# Binding RelE with a nanobody

How does a binder fit a surface where oily side chains, which favor burial, lie among charged groups that need water or a polar partner? The helices and strands of this site on the addiction module toxin RelE, from Lactobacillaceae, pose that problem. All structures and binding effects here are computed, not measured in a laboratory.

Target: MKRIDIKFKYAPIFNEYWEKYGLTQADKKNLQNQIKDYVIHLPINNHGKKLPGSILEGTGGAYKFRFASKKDNQGKSGSYRTIYIAITHDNLYFVAIYAKSEKSNLSKAERNALKATVKRLRRK

Starting nanobody: QVQLVESGGGVVQPGRSLRLSCAASGFTLSSGNMGWYRQAPGKQRELVARITVFGGGTNYADSVKGRFTISRDNSKNTMYLQMNSLKPEDTAVYYCAAAEDLLSNKSEYYWGQGTQVTVSS

Backbone model:
């Protein structure tokens, strides 16, 4: 069994929207477990790609990770995009979340905000 | 050096309009959440309007909904508050506030000096 020691940090605005979407602490654990599961299975997952999701162009290194909430038969599960920045391979900072139904692409302003955040984290 | 500078305050009659401006220097205004706050004499500072970077929105205090509009012009690094149908209870010092990035909490915001808005009959 491979030891996974990843630190997860969450920006205040990420937590605000997490709560706004009705997502729970159990959903947060599920998000964390999906990330850990990817890291454990690196040789199988994606040709040596070490972190899940896709790099967002124009941000300098933010990742988009798709997250689906677990909903039972009330007719809806949420589909979300989370955005995180890897400070190190084992230290991830989640900075934004949005529902797929509300947004398909990031605006230039949103990408610039991510770029500014990445730049600040990597300077210090 | 980071600065936020408000302008556009003044004395107006009820029912009239004012437009406040907040010019930012030393950082990019659109890199984080931004908003307008106000403080009436003897009261605590309260949120008036906010633009959030993600989730696509503006938030307004109930007392100003339908009358006030927050906007920004990224090319001028400036935020605006259009205040229509002004009432005496809108009398306050108005402050702009902004986060530098997505990581900042409210205690880490930059604040302007404030601009006085007085609505009197």
């Amino acid at each position: 069994m491979k030891r996974i020691d990843i630190k997860f940090k969450y920006a205040p605005i990420f937590n605000e929207y997490w709560e706004k979407y009705g997502l729970t602490q159990a959903d947060k654990k599920n998000l964390q477990n999906q990330i850990k599961d990817y890291v454990i299975h690196l040789p199988i997952n994606n040709h040596g790609k070490k972190l899940p999701g896709s790099i967002l162009e124009g941000t300098g290194g933010a990742y988009k990770f798709r997250f689906a909430s677990k909903k039972d038969n009330q007719g809806k599960s949420g589909s979300y995009r989370t955005i995180y920045i890897a400070i190190t391979h084992d230290n991830l900072y989640f900075v934004a979340i949005y529902a797929k139904s509300e947004k398909s692409n990031l605006s230039k302003a949103e990408r610039n905000a991510l770029k500014a955040t990445v730049k600040r984290l990597r300077r210090k | 050096q980071v600065q936020l500078v408000e302008s556009g305050g003044g004395v107006v009659q009820p029912g009239r309009s004012l437009r406040l401006s907040c010019a930012a220097s030393g950082f990019t205004l659109s890199s984080g959440n931004m908003g307008w706050y106000r403080q009436a004499p003897g009261k605590q500072r309260e949120l008036v309007a906010r633009i959030t970077v993600f989730g696509g929105g503006t938030n307004y205090a109930d007392s100003v909904k339908g009358r006030f509009t927050i906007s920004r012009d990224n090319s001028k690094n400036t935020m605006y508050l259009q205040m229509n149908s002004l009432k005496p209870e809108d009398t306050a010092v108005y402050y702009c506030a902004a986060a530098e990035d997505l990581l900042s909490n409210k205690s880490e915001y930059y604040w302007g000096q404030g601009t006085q808005v007085t609505v009197s009959s």

Numbering is sequential along each chain, rather than by an antibody scheme. Each mutant is compared with its parent, the best design so far.

## 1. Serine 31 to threonine

Problem: Is this CDR1 change predicted to strengthen or weaken binding?

Solution: Neither; predicted binding stays about the same, and the parent is kept. Serine only grazes target Asn112, Ala113 and Ala116. Threonine rests against Ala113 without evident benefit.

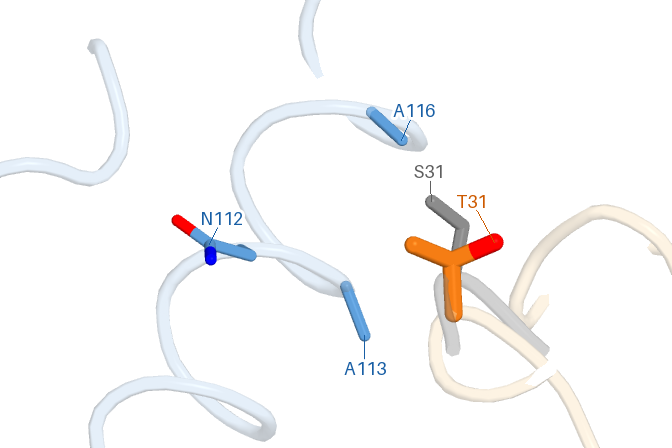
Serine 31 (gray) to threonine (orange), with target Asn112, Ala113 and Ala116 (blue). These views use one predicted model apiece and draw its polar contacts as dashes; the discussion ignores those that don't recur across predictions.

## 2. Arginine 50 to leucine, phenylalanine 54 to aspartate

Problem: Before ordering this double CDR2 mutant, should I expect better or worse binding?

Solution: Worse; predicted binding drops. In the parent, Arg50 forms a salt bridge with target Glu16, while Phe54 nestles among target Ile83, Ala96, Leu106, Glu110 and Leu114. The mutant cannot be placed reliably. Burying aspartate is probably costly, but the two effects cannot be separated.

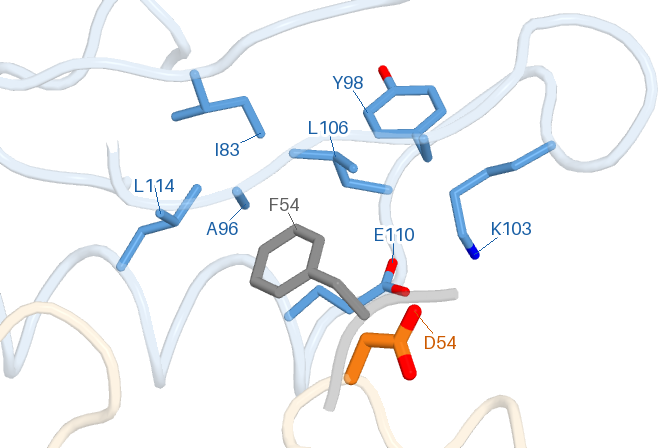
Phenylalanine 54 to aspartate, overlaid on the parent's pose, with target Ile83, Leu106 and Leu114.

## 3. Glycine 57 to arginine

Problem: Classify this CDR2 mutant as affinity-enhancing, affinity-reducing or neutral.

Solution: Predicted to be strongly affinity-enhancing, it becomes the parent. Glycine has no lasting contact. Arginine lies against target Tyr17 and hydrogen-bonds to target Tyr21 and the Ile97 backbone. Its long stem and polar tip apparently combine packing with hydrogen-bond donation.

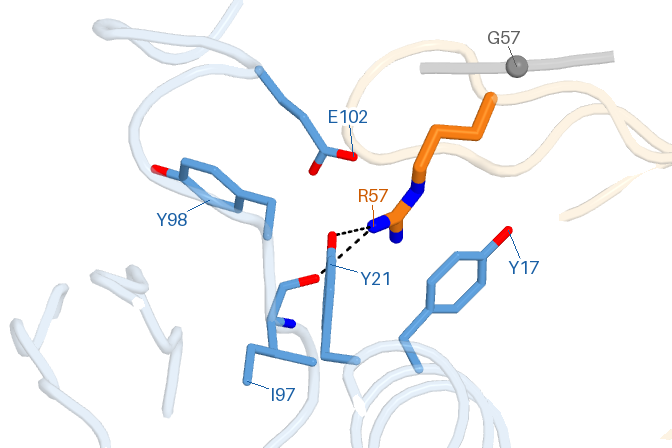
Glycine 57 to arginine, with target Tyr17, Tyr21 and Ile97.

## 4. Leucine 102 to glycine

Problem: Suppose someone swaps glycine into this CDR3 position. Is that an upgrade?

Solution: No, a large predicted downgrade. Leucine presses against target Val95, Ala113, Leu114 and Thr117, and its backbone hydrogen-bonds to Thr117. Glycine yields no dependable pose, suggesting that a hydrophobic anchor has gone.

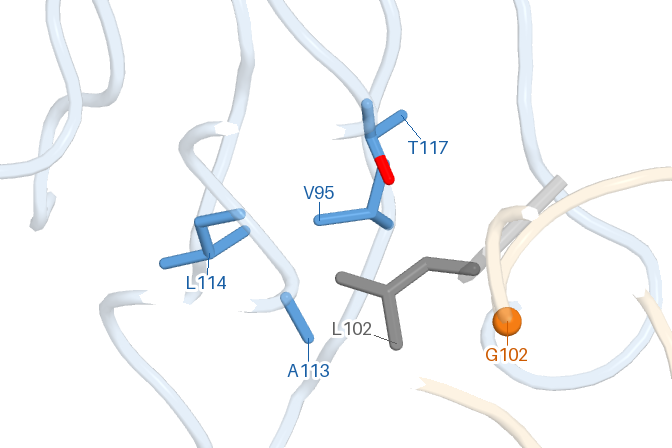
Leucine 102 to glycine, with target Val95, Ala113, Leu114 and Thr117.

## 5. Arginine 50 to proline

Problem: Should proline here strengthen or weaken binding?

Solution: It is predicted to weaken it greatly. Arginine pairs with target Glu16, despite the like charge of target Lys20 nearby; proline holds no stable contact. Binder Gly55 also loses its backbone hydrogen bond to target Glu110, and binder Arg57 its hydrogen bonds, so proline may distort CDR2.

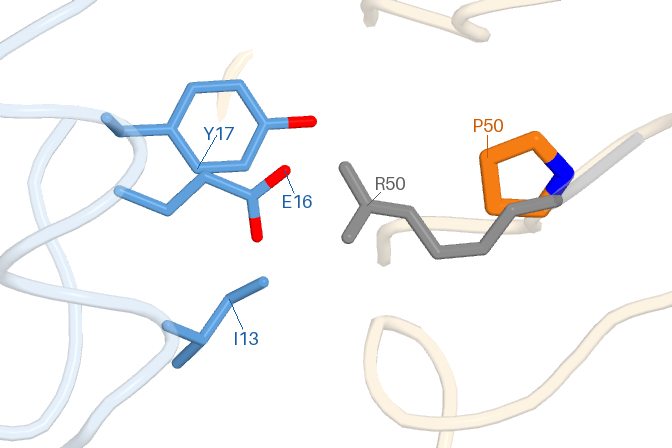
Arginine 50 to proline, with target Ile13, Glu16 and Tyr17.

## 6. Phenylalanine 54 to histidine

Problem: I'm considering ordering this mutant. Does it bind better or worse than the parent?

Solution: Far worse, by prediction. Phenylalanine occupies the largely nonpolar pocket around target Ile83, Leu106 and Leu114, whereas histidine leaves the pose uncertain. A smaller, more polar ring probably suits that pocket poorly.

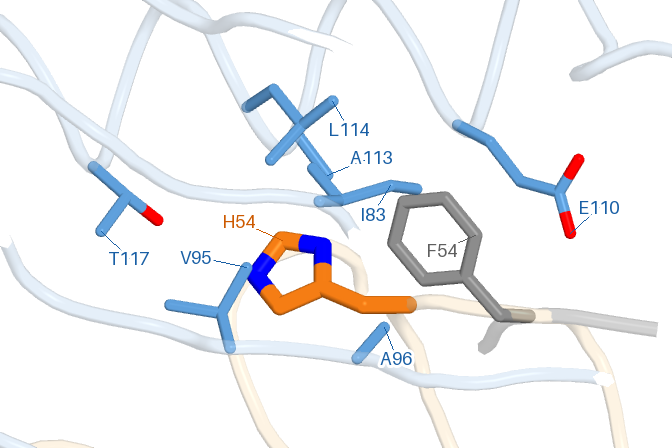
Phenylalanine 54 to histidine, with target Ile83, Ala96 and Leu114.

## 7. Leucine 103 to methionine

Problem: Is this CDR3 change affinity-enhancing, affinity-reducing or neutral?

Solution: Affinity-enhancing in the model, and carried forward. Leucine contacts target Tyr93, Thr117, Arg120 and Leu121. Methionine keeps Tyr93 and Leu121 and trades the others for target Ala11 and Val95. Its flexible, unbranched chain may fit well enough to outweigh a lost salt bridge between binder Glu108 and target Arg120.

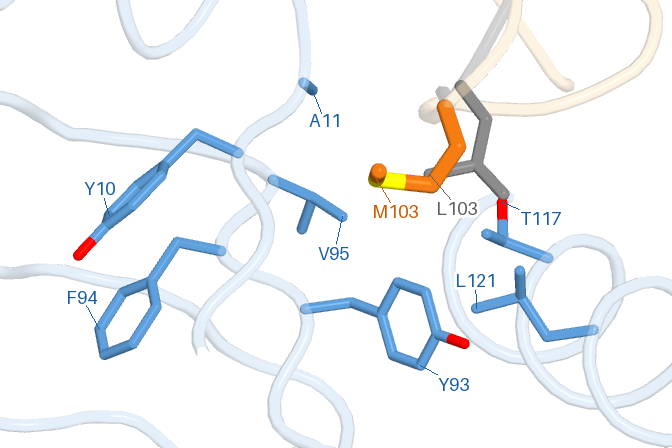
Leucine 103 to methionine, with target Ala11, Tyr93, Val95 and Leu121.

## 8. Methionine 103 to glutamine

Problem: Would swapping in glutamine be an upgrade?

Solution: No, a steep computed downgrade. Methionine's packing gives way to glancing contact with target Ala11, Pro12 and Tyr93. The two side chains are similar in length, so the amide's polarity is the likely difficulty.

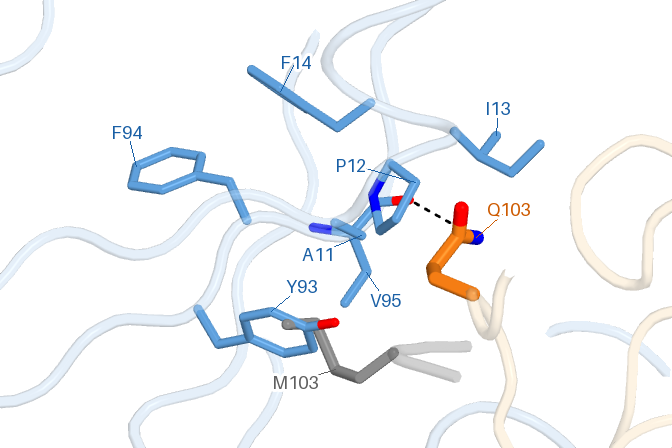
Methionine 103 to glutamine, with target Ala11, Pro12 and Tyr93.

## 9. Arginine 57 to proline

Problem: Is this change predicted to strengthen or weaken binding?

Solution: Predicted to weaken it sharply. Proline merely brushes target Tyr17 and cannot donate arginine's hydrogen bonds. The backbone of binder Gly55 switches partners from target Glu110 to Tyr17, suggesting a reshaped loop.

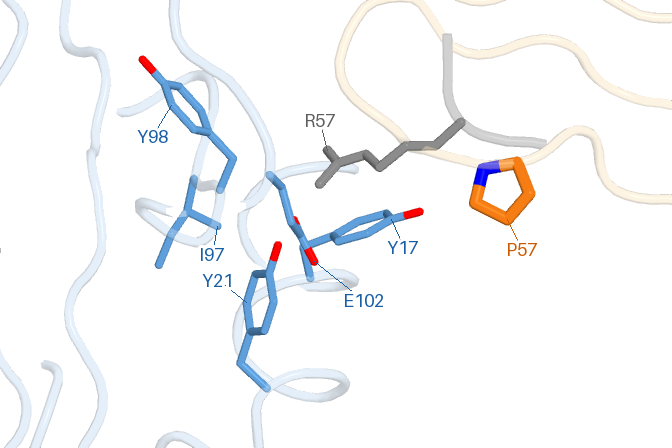
Arginine 57 to proline, with target Tyr17, Tyr21 and Ile97.

## 10. Glutamate 100 to leucine, asparagine 105 to glycine

Problem: If I order this double CDR3 mutant, should it bind better or worse?

Solution: Better; predicted binding improves, and both changes are kept. Leucine lies against target Arg120 as glutamate does, but without the salt bridge. Binder position 105 skims target Pro12 either way, and binder Val53 loses its packing against target Ala113. These contacts do not explain the gain, and neither change can be credited alone.

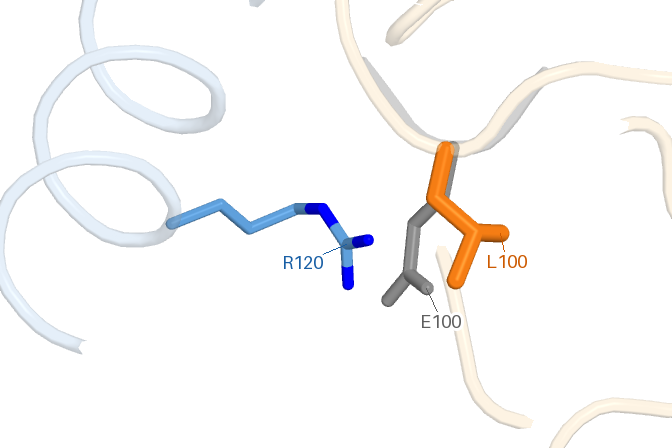
Glutamate 100 to leucine, with target Arg120.

## 11. Arginine 57 to alanine

Problem: Classify this mutant's effect on affinity: enhancing, reducing or neutral.

Solution: Predicted to be reducing. Alanine scarcely reaches target Tyr17, and the hydrogen bonds to target Tyr21 and Ile97 vanish. Arginine's advantage therefore seems to come from its side chain, beyond simply replacing a flexible glycine.

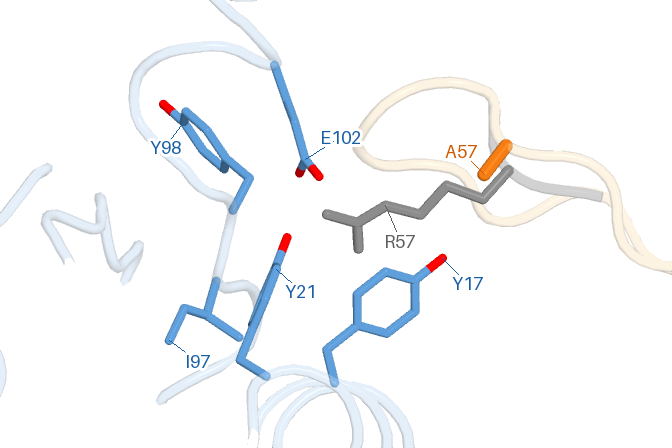
Arginine 57 to alanine, with target Tyr17, Tyr21 and Ile97.

## 12. Aspartate 101 to glycine

Problem: Suppose glycine takes this CDR3 position. Is that an upgrade?

Solution: No, a major predicted downgrade. Aspartate sits against target Thr117 and forms a salt bridge with target Arg120; glycine makes only faint contact. Binder Met103 and Glu108 now engage that arginine as binder Leu100 releases it, but apparently cannot compensate.

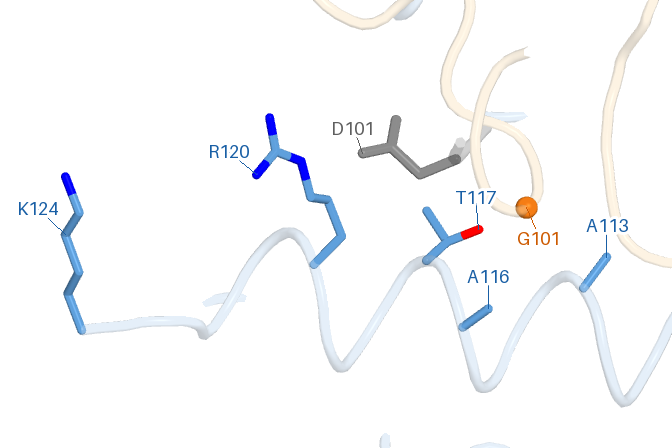
Aspartate 101 to glycine, with target Thr117 and Arg120.

## 13. Aspartate 101 to glutamate

Problem: Should glutamate here strengthen or weaken binding?

Solution: Modelled binding weakens greatly. The salt bridge to target Arg120 survives, but packing moves from target Thr117 and Arg120 to Tyr93. Binder Val53, Phe54 and Leu102 lose contact with target Glu110, Leu106 and Val95, respectively. Length evidently matters as well as charge.

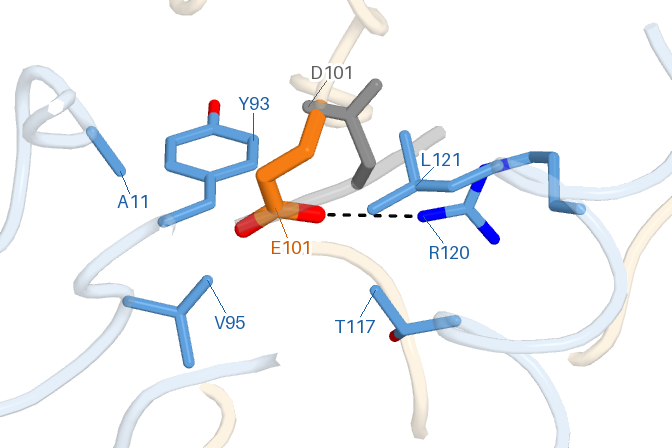
Aspartate 101 to glutamate, with the parent overlaid on the new pose beside target Tyr93, Thr117 and Arg120.

## 14. Serine 31 to leucine

Problem: I'm weighing an order for this mutant. Does it bind better or worse?

Solution: Much worse, as computed. Serine lightly touches the target helix around Ala113, while leucine finds no steady partner. The pose shifts, separating binder Phe54 from target Ile83 and binder Asp101 from target Thr117. This edge may have room for threonine but not leucine.

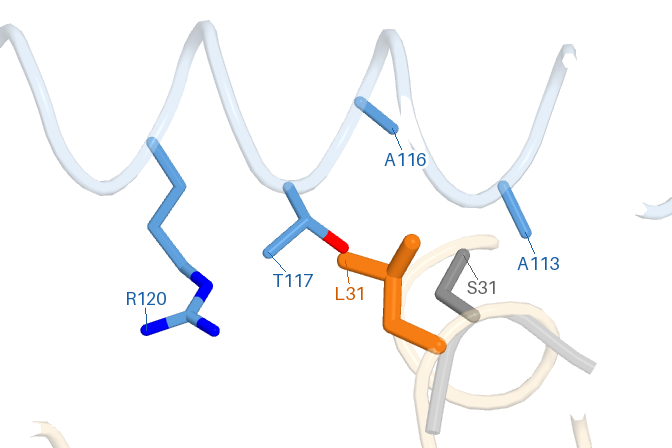
Serine 31 to leucine, with target Ala113, Ala116 and Thr117.

## 15. Methionine 103 to asparagine

Problem: Classify this change as affinity-enhancing, affinity-reducing or neutral.

Solution: Strongly affinity-reducing in the prediction. Methionine's packing against target Lys9, Ala11, Tyr93, Val95 and Leu121 is replaced by hydrogen bonds to Lys9 and the Leu121 backbone, and the binder moves. As with glutamine, an amide seems a poor match for this patch.

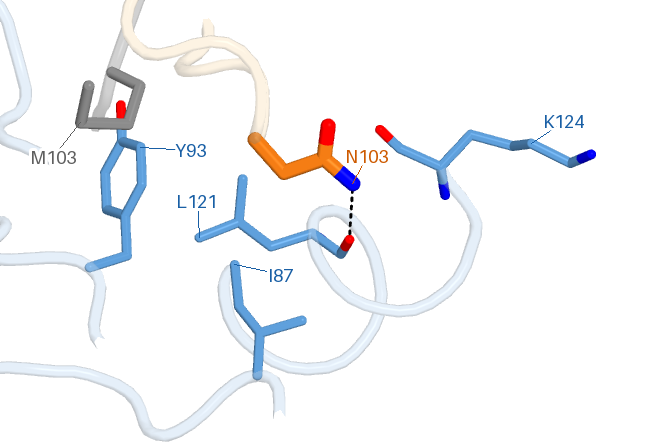
Methionine 103 to asparagine, with the parent overlaid on the new pose beside target Tyr93 and Leu121.

## 16. Asparagine 59 to glutamine

Problem: Would this CDR2 swap be an upgrade?

Solution: No, it is predicted to be a wash, so the parent stays. Asparagine grazes target Lys20, and glutamine grazes target Glu16 too. Both are probably too peripheral to matter much.

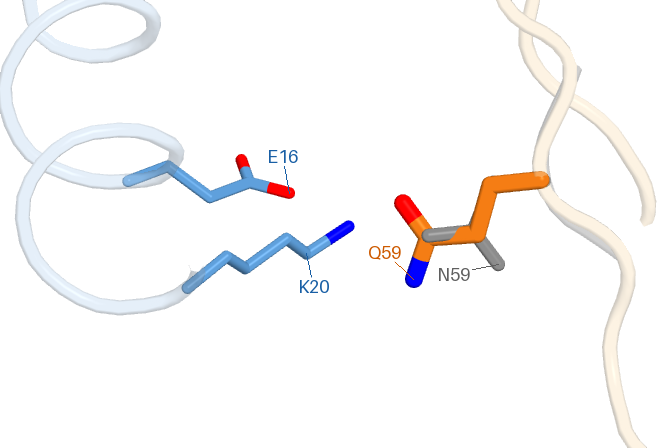
Asparagine 59 to glutamine, with target Glu16 and Lys20.

## 17. Arginine 57 to tyrosine

Problem: Is tyrosine predicted to strengthen or weaken binding?

Solution: Predicted to weaken it. Tyrosine preserves packing against target Tyr17 but lacks arginine's hydrogen bonds to target Tyr21 and Ile97. Packing alone appears unable to match arginine.

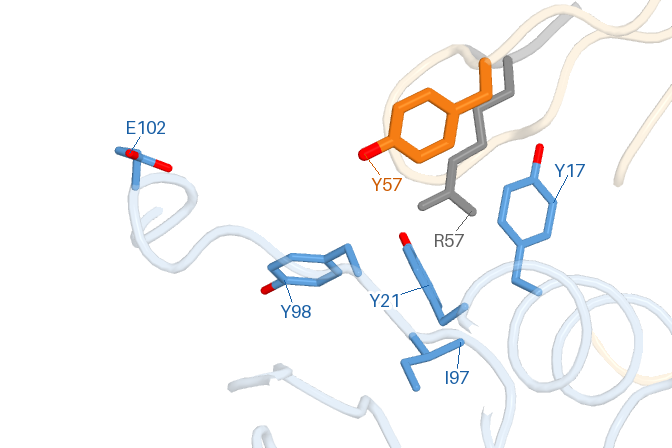
Arginine 57 to tyrosine, with target Tyr17, Tyr21 and Ile97.

## What this target wants

The best design overall is mutant 10, which carries Arg57, Leu100, Met103 and Gly105. It is predicted to bind far better than the start, with a confidently modelled interface.

Final nanobody: QVQLVESGGGVVQPGRSLRLSCAASGFTLSSGNMGWYRQAPGKQRELVARITVFGGRTNYADSVKGRFTISRDNSKNTMYLQMNSLKPEDTAVYYCAAALDLMSGKSEYYWGQGTQVTVSS

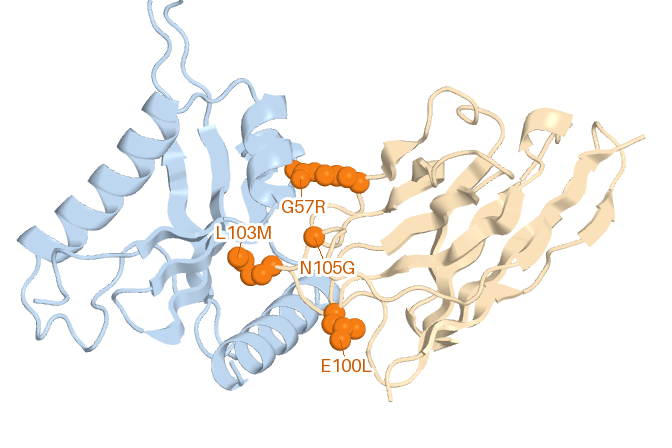
The final complex, with the target pale blue, the binder pale orange and side chains that differ from the start as orange spheres.

The predictions favor an interface carried by CDR2 and CDR3, with hydrophobic side chains at its core. Binder Phe54 sits among target Ile83, Leu106 and Leu114, and binder Leu102 against target Val95 and Leu114. At binder position 103, methionine does better than leucine beside target Ala11, Tyr93 and Leu121.

Around this core, they favor polar groups with suitable reach: binder Arg57 for target Tyr21 and the Ile97 backbone, the binder's short Asp101 for target Arg120, and probably binder Arg50 for target Glu16. Binder Leu100 and Gly105 are supported only as a pair.

In the binder, the predictions advise against polar replacements at 54 or 103, glycine at 101 or 102, glutamate at 101, proline at 50 or 57, and leucine's bulk at 31.